Reading a nanobody interface on holo-[acyl-carrier-protein] synthase

The starting design is a 117-residue nanobody that sets its three CDR loops against helices and a strand of bacterial holo-[acyl-carrier-protein] synthase. Every structure and outcome here is computed, and none rests on a binding measurement.

Target sequence: MEIGVDCIPISRFKNIEKNKNLLKKIFTEKEMEYCLKRKPSKQHFAVRFAAKEAILKALYPLNIILPLNQIEILNQEKTGQPYVNIKNLPKKLNIKLSLSHAGNMAIAHALIYK

Starting nanobody: QVQLVESGGGLVQPGGSLRLSCAASRSISNAYGMGWYRQAPGKERESVASHTLFEGPKYADSVKGRFTISRDNAKNTVYLQMNSLKPEDTAVYYCTTRIGRAGPPSWGQGTQVTVSS

Backbone model:
């Protein structure tokens, strides 16, 4: 069982919509669509970034390192619950997320188990 | 893991120039950060130049205006252009990358730069 946590200031994402190259380096098209439909978008981008970093921290003890845009954070249609989609994960792993933000801070916690 | 191999070091006179190269074993175009550190004999390793996804190039005060970090994503290579070299720039120079902000960095083996008359 592996865990990861990350937090990041939401203000880092203040002007992210204007930086298309940065968006493509970090986020998938589906993630961009989800975040950009919401105003303001910055907290939604920030919490997904924190989630990807939290997942990377949890994957490091398993010797798995992935680019940020290959770790996709999506939401369930009915519940809005976040979940993770990773195409090339070399093992069957269960990944659970908890996401939150308050004030200028976004936080994510990831739990990974077999 | 990203494997990093530095090259371009050597002996140079004060006022001279060198260009260090750091070849990466996989794509670095989406890496969170990259940079150059150096370690002189008997000193702690120090940051020389760095670049992240959110911030443009940053330099140690001692090298500002003389050193330039850059990269060629097609060649998976990071560069350090060093101009107006001084004897105090003598050190082993290490390339480093981070795929994620919070994860462990990858380091090269280092390349020796010696500035001496």
């Amino acid at each position: 069982m592996e865990i990861g946590v990350d937090c990041i200031p939401i203000s880092r994402f203040k002007n992210i919509e204007k930086n298309k190259n940065l968006l493509k380096k970090i986020f998938t098209e589906k993630e961009m669509e989800y975040c950009l439909k919401r105003k303001p978008s910055k907290q939604h981008f920030a919490v997904r970034f924190a989630a990807k970093e939290a997942i990377l921290k949890a994957l490091y003890p398993l010797n798995i390192i992935l680019p940020l845009n290959q770790i996709e954070i999506l939401n369930q249609e009915k519940t809005g619950q976040p979940y993770v989609n990773i195409k090339n994960l070399p093992k069957k792993l269960n990944i659970k997320l908890s996401l939150s933000h308050a004030g200028n801070m976004a936080i994510a916690h990831a739990l990974i188990y077999k | 893991q990203v494997q990093l191999v530095e090259s371009g070091g050597g002996l140079v006179q004060p006022g001279g120039s060198l260009r260090l190269s750091c070849a990466a074993s996989r794509s670095i175009s989406n890496a969170y950060g990259m940079g150059w550190y150096r370690q002189a004999p008997g000193k702690e390793r120090e940051s020389v130049a760095s670049h992240t996804l959110f911030e443009g190039p940053k330099y140690a005060d001692s090298v500002k205006g003389r050193f330039t970090i850059s990269r060629d994503n097609a060649k998976n290579t990071v560069y350090l252009q060093m101009n107006s070299l001084k004897p105090e720039d003598t050190a082993v120079y290490y390339c480093t990358t981070r795929i994620g902000r919070a994860g462990p960095p990858s380091w090269g083996q280092g390349t020796q730069v010696t500035v001496s008359s």

Numbering is sequential along each chain, without an antibody scheme. Target residues are marked as such, and all others belong to the binder.

In CDR1, Asn30 rests on target Lys25 and Tyr32 on target Phe49. In CDR2, Leu53 and Phe54 cover a hydrophobic patch that includes target Phe13, Leu22, Ile26 and Phe49. CDR3 runs past target Asp6, Glu53, Lys57 and Tyr60, with Arg101 forming a salt bridge to that aspartate. Each mutant is built on, and compared with, the running best, initially this design.

1. Q: Gly103 in CDR3 makes a backbone hydrogen bond to target Tyr60. Does G103L strengthen the predicted hold on the target? A: Yes, predicted binding strengthens, and this becomes the running best. Leu103 trades that bond for packing against target Leu56 and Tyr60, probably covering a nonpolar surface that glycine leaves bare.

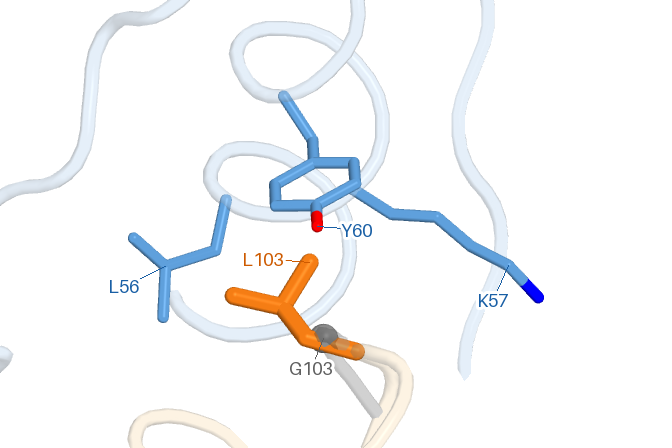
G103L beside target Leu56, Lys57 and Tyr60, with the old side chain gray, the new one orange and target residues blue. Throughout, dashed lines are the polar contacts of just the one model drawn; the discussion ignores those that don't recur across predictions.

2. Q: Ile99 packs against target Ile65, and Pro104 against target Tyr60. Would I99S with P104I make predicted binding worse or better? A: Far worse, so both are dropped. The mutant has no reliable placement. Losing a greasy contact or proline's rigidity could be responsible.

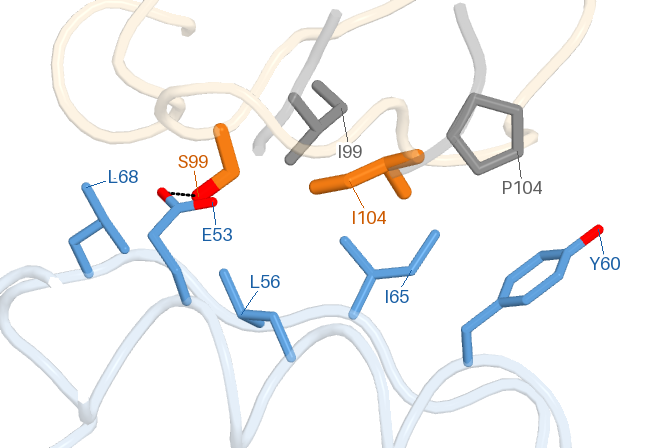
I99S and P104I near target Leu56, Tyr60 and Ile65.

3. Q: Asn30 touches target Lys25, Phe54 sits among target Ile8, Arg12, Phe13, Leu22 and Phe49, and Pro104 meets target Tyr60. Are N30H, F54Y and P104L together predicted to be beneficial, detrimental or neutral? A: Strongly detrimental, and none is kept. With no trustworthy pose and simultaneous edits, the cause cannot be assigned.

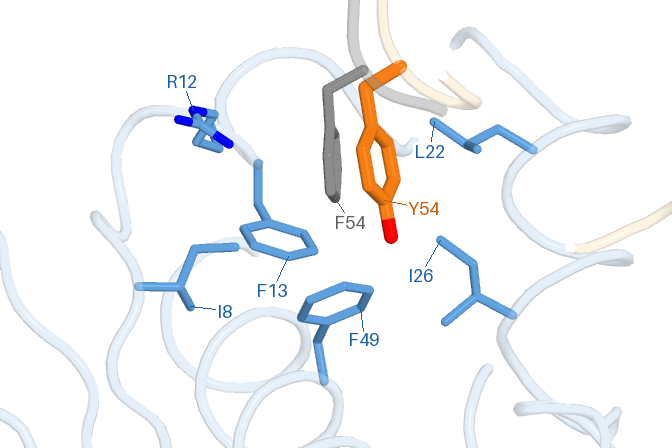
F54Y, overlaid on the earlier design's pose, among target Phe13, Leu22 and Phe49.

4. Q: Arg26 grazes target Ile65, Leu53 lies on target Leu22 and Ile26, and Phe54 occupies the same patch. Do R26W, L53E and F54Y tighten modelled binding? A: No, it becomes much weaker, and they are discarded. The pose is uncertain, but a charge and a hydroxyl plausibly suit this oily surface poorly.

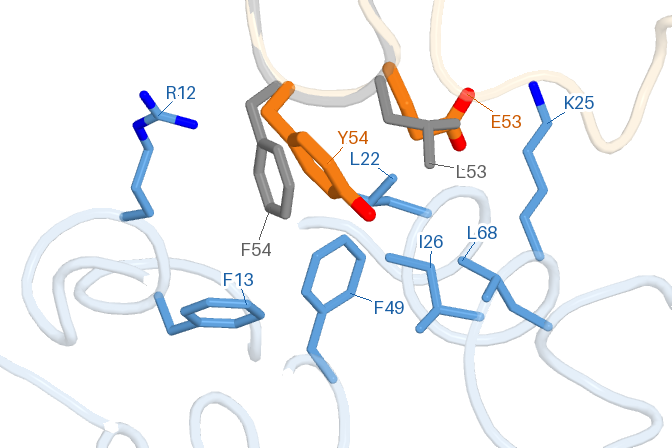
L53E and F54Y, overlaid on the earlier design's pose, near target Leu22, Ile26 and Phe49.

5. Q: Asn30 leans on target Lys25, Tyr32 brushes target Arg12 and Phe49, and Gly100 skims target Glu53 and Leu56. Would N30Q, Y32M and G100L leave expected binding worse or better? A: Much worse, and the running best stands. No dependable pose emerges. Leucine may crowd the space around position 100, though that edit is not isolated.

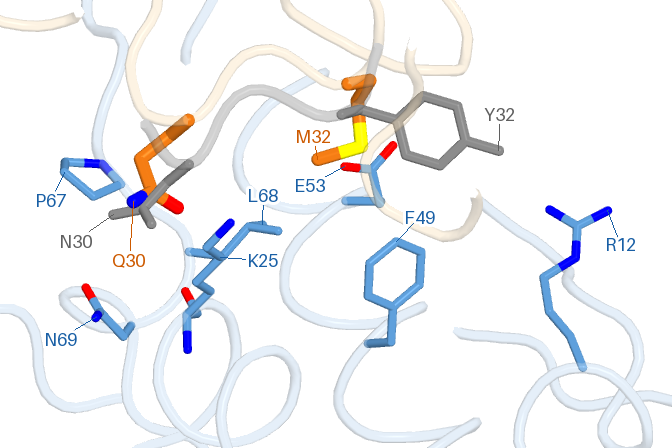
N30Q and Y32M near target Arg12, Lys25 and Phe49.

6. Q: Besides its salt bridge to target Asp6, Arg101 touches target Ile8 and hydrogen-bonds to the backbone of target Cys7. Which predicted label fits R101Y: beneficial, detrimental or neutral? A: Detrimental, so arginine stays. Tyr101 packs against target Asp6, Phe49 and Glu53 and keeps a backbone bond to the last. This apparently cannot replace the lost charge pairing and the bond to target Cys7.

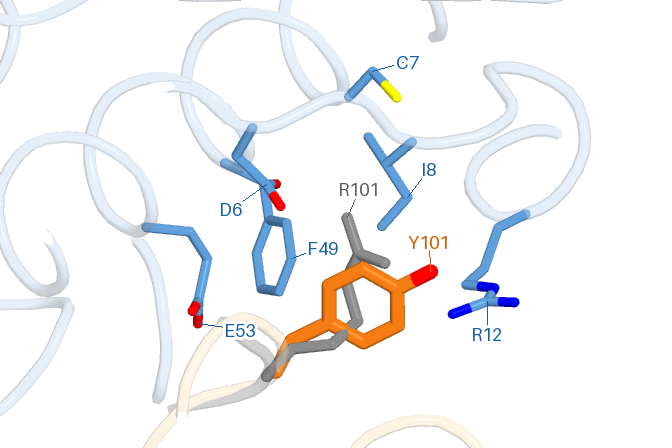
R101Y beside target Asp6, Cys7, Phe49 and Glu53.

7. Q: Asn30 rests on target Lys25. Does N30S alone strengthen predicted binding? A: No, it stays roughly where it was, and the edit is set aside. Serine touches the same lysine, suggesting that the amide adds little.

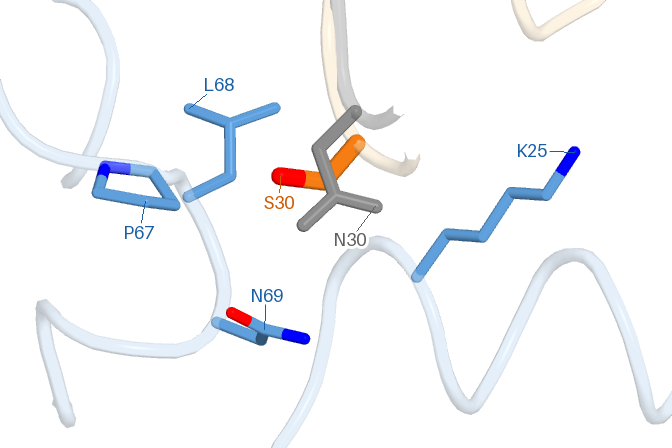
N30S near target Lys25, Pro67 and Leu68.

8. Q: Asn30 still meets target Lys25, while Ala102 packs against target Lys57 and bonds through its backbone to target Glu53. Would N30S with A102N make modelled binding worse or better? A: Better, and both are carried forward. Asn102 hydrogen-bonds to target Asp6 and still touches target Lys57. Ser30 now bonds to the backbone of target Leu68, and Tyr32 to target Arg12. Since N30S alone changes little, the gain likely comes from Asn102, perhaps in cooperation with the serine.

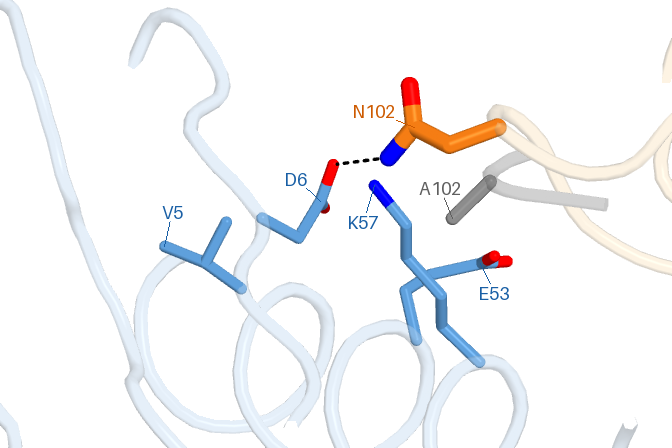
A102N beside target Asp6, Glu53 and Lys57.

9. Q: Asn102 bonds to target Asp6, and Leu103 lies against target Leu56, Lys57 and Tyr60. Is N102L with L103K predicted to be beneficial, detrimental or neutral? A: Severely detrimental, and neither is kept. The binder cannot be placed with confidence. Leucine's side chain cannot hydrogen-bond, and the new lysine may be repelled by target Lys57.

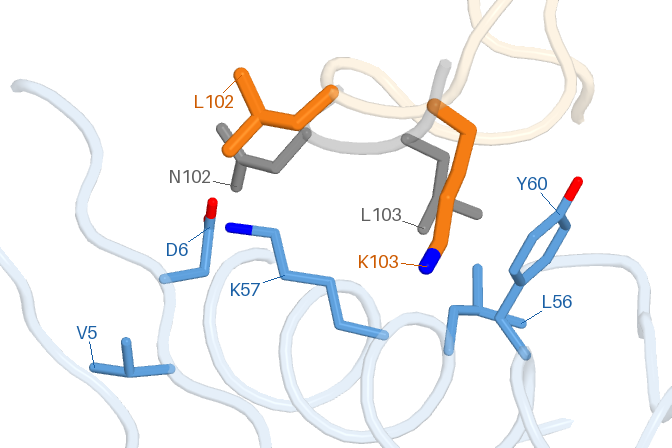
N102L and L103K near target Asp6, Leu56, Lys57 and Tyr60.

10. Q: Phe54 nestles among target Ile8, Arg12, Phe13, Leu22 and Phe49. Does F54Y alone firm up the predicted grip? A: No, it weakens greatly, so phenylalanine stays. Tyr54 retains only target Arg12 and Phe49, and Ser30, Tyr32 and Leu53 also lose contacts. The pocket seems unable to accommodate a hydroxyl, which could also explain mutants 3 and 4.

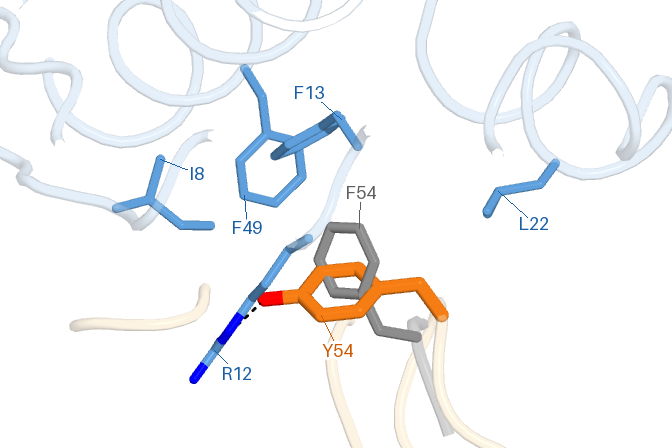
F54Y among target Ile8, Arg12, Phe13, Leu22 and Phe49.

11. Q: Ser27 just reaches target Pro67, and Pro104 rests on target Tyr60. Would S27I with P104L make expected binding worse or better? A: Neither, and the running best is unchanged. Ile27 packs against target Pro67, while Leu104 makes no lasting contact and Leu53 leaves target Ile26. Gains and losses may cancel.

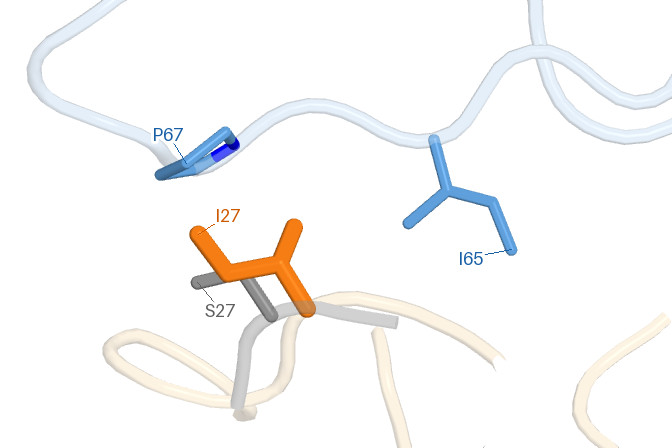
S27I beside target Ile65 and Pro67.

12. Q: Ser29 grazes target Lys25 and Pro67, and Ser30 bonds to the backbone of target Leu68. How is S29M with S30A predicted to fare: beneficial, detrimental or neutral? A: Detrimental, so both serines remain. The new residues only brush target Lys25, and Leu53, Ile99 and Asn102 lose some packing. Removing the Ser30 hydroxyl is a plausible cause, though methionine may contribute.

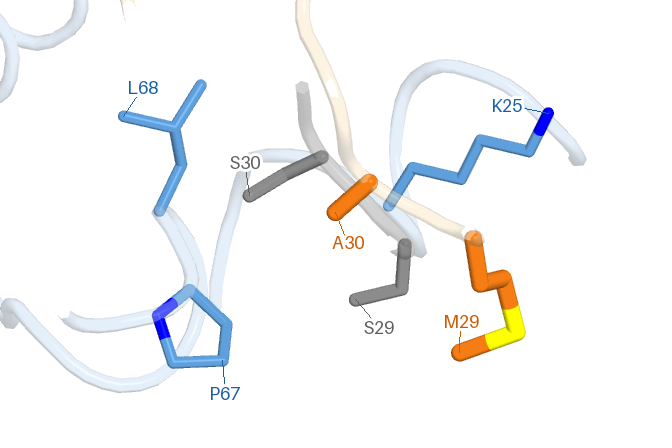
S29M and S30A near target Lys25, Pro67 and Leu68.

13. Q: Neither Met34 nor Pro105 has a steady target contact. Do M34L and P105D strengthen computed binding? A: Yes, and both join the running best. The new residues also stay off the target. Ser27 gains packing on target Pro67 while Ile99 leaves target Leu56, which does not clearly explain the improvement.

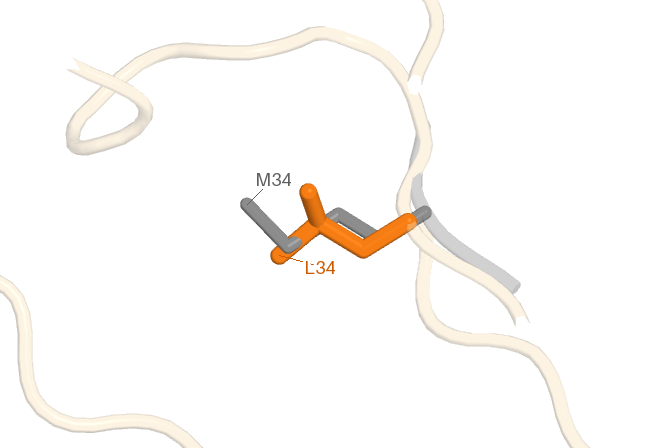
M34L, with no target residue close enough to draw.

14. Q: Gly56 in CDR2 makes no lasting contact with the target. Would G56P make predicted binding worse or better? A: Neither, so glycine stays. Proline is likewise clear of the target, and its stiffer backbone seems tolerated.

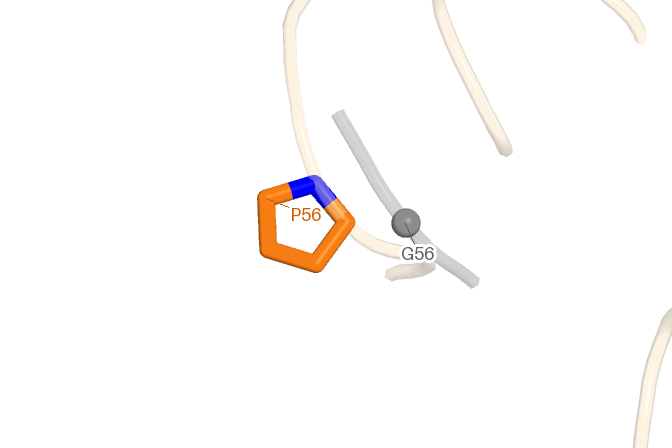
G56P, with no target residue near enough to show.

15. Q: Tyr32 hydrogen-bonds to target Arg12, and Phe54 packs against target Arg12, Phe13, Leu22 and Phe49. Is the forecast for Y32I with F54L beneficial, detrimental or neutral? A: Heavily detrimental, and both are dropped. Ile32 loses the bond and merely skims target Phe49 and Glu53, while Leu54 misses target Leu22. The smaller side chains probably underfill the site, but their shares of the loss are unknown.

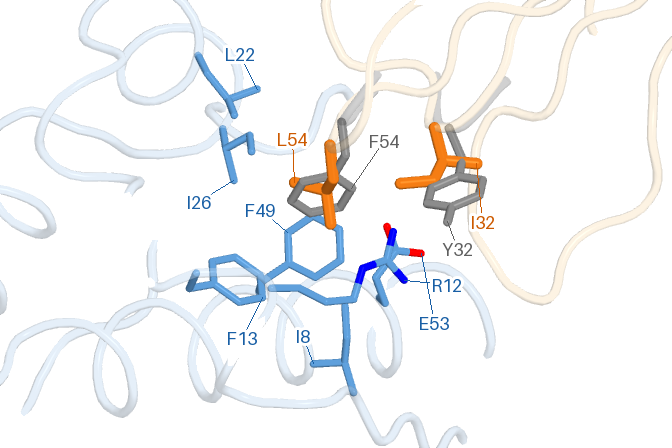
Y32I and F54L near target Arg12, Phe13, Leu22 and Phe49.

16. Q: Ser29 brushes target Lys25 and Pro67, Asn102 bonds to target Asp6, and Leu103 touches target Lys57 and Tyr60. Do S29V, N102V and L103I improve the modelled hold? A: No, it is far weaker, and none is retained. Val102 loses the aspartate bond, although Ile103 packs against target Leu56 and Tyr60. Arg26 loses a bond to target Asn63, and Pro104 leaves target Tyr60. The missing amide, or branching close to the backbone, may unsettle CDR3.

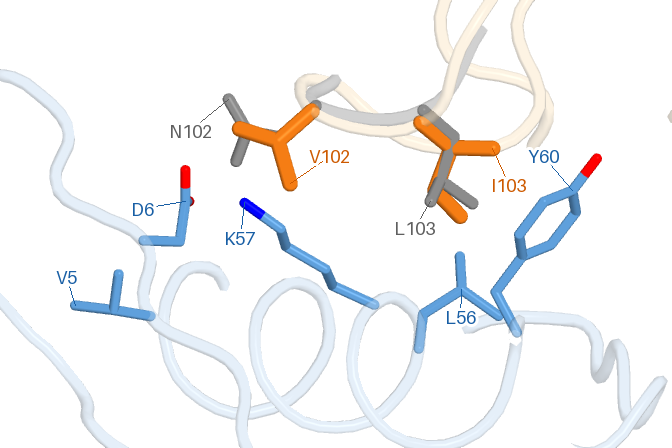
N102V and L103I near target Asp6, Leu56, Lys57 and Tyr60.

17. Q: Glu55 and Gly56 have no steady hold on the target. Would E55D with G56P leave predicted binding worse or better? A: Neither, and they are not adopted. Both positions remain out of contact, which probably explains their tolerance.

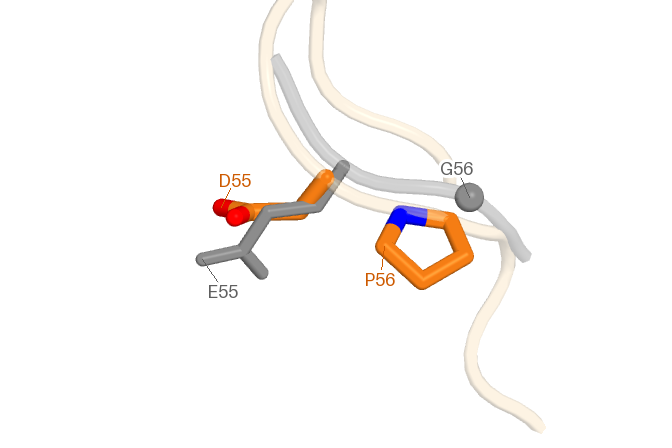
E55D and G56P, with no target residue within drawing range.

18. Q: Gly33, Thr52 and Glu55 all lack stable target contacts. Are G33M, T52L and E55D together expected to be beneficial, detrimental or neutral? A: Beneficial, and all are kept. None gains a steady contact, and Tyr32 loses its bond to target Arg12, so the contacts do not account for the gain. The larger side chains might brace the loops from within.

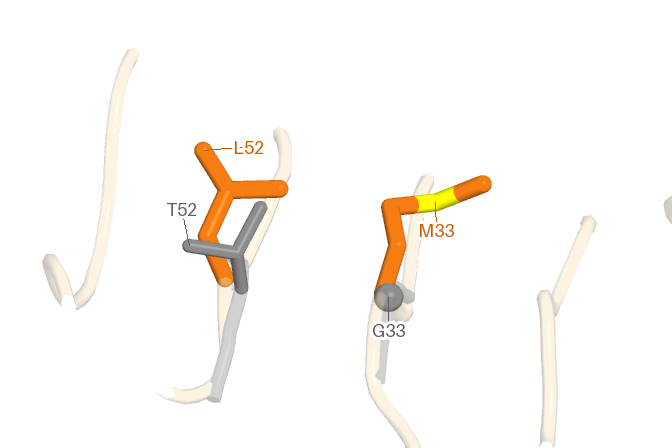
G33M and T52L, with no target residue close enough to draw.

The overall best is mutant 18, which carries N30S, G33M, M34L, T52L, E55D, A102N, G103L and P105D. It is predicted to bind far better than the start, with a confidently modelled interface.

Final nanobody: QVQLVESGGGLVQPGGSLRLSCAASRSISSAYMLGWYRQAPGKERESVASHLLFDGPKYADSVKGRFTISRDNAKNTVYLQMNSLKPEDTAVYYCTTRIGRNLPDSWGQGTQVTVSS

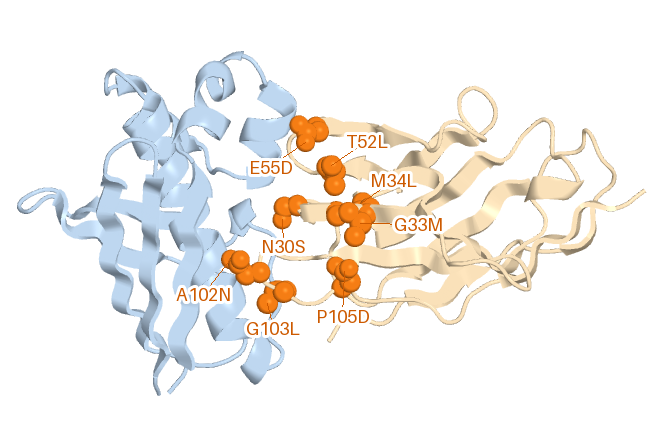
The whole final complex, with the target pale blue, the binder pale orange and side chains that differ from the start as orange spheres.

Against this target, the predictions favor a hydrophobic CDR2 tip, with Phe54 against target Phe13, Leu22 and Phe49 and Leu53 alongside. In CDR3 they favor polar partners for target Asp6, namely positively charged Arg101 and hydrogen-bonding Asn102, followed by nonpolar Leu103 on target Leu56 and Tyr60. Ser30 supplies a small hydroxyl for the backbone of target Leu68, and edits away from the interface can also help.

The clearest things to avoid are tyrosine at 54 and tyrosine in place of Arg101. Combined edits also argue, less conclusively, against a charge at 53 or 103, a greasy residue at 102, shrinking the aromatic residues at 32 and 54, and removing the hydroxyl at 30.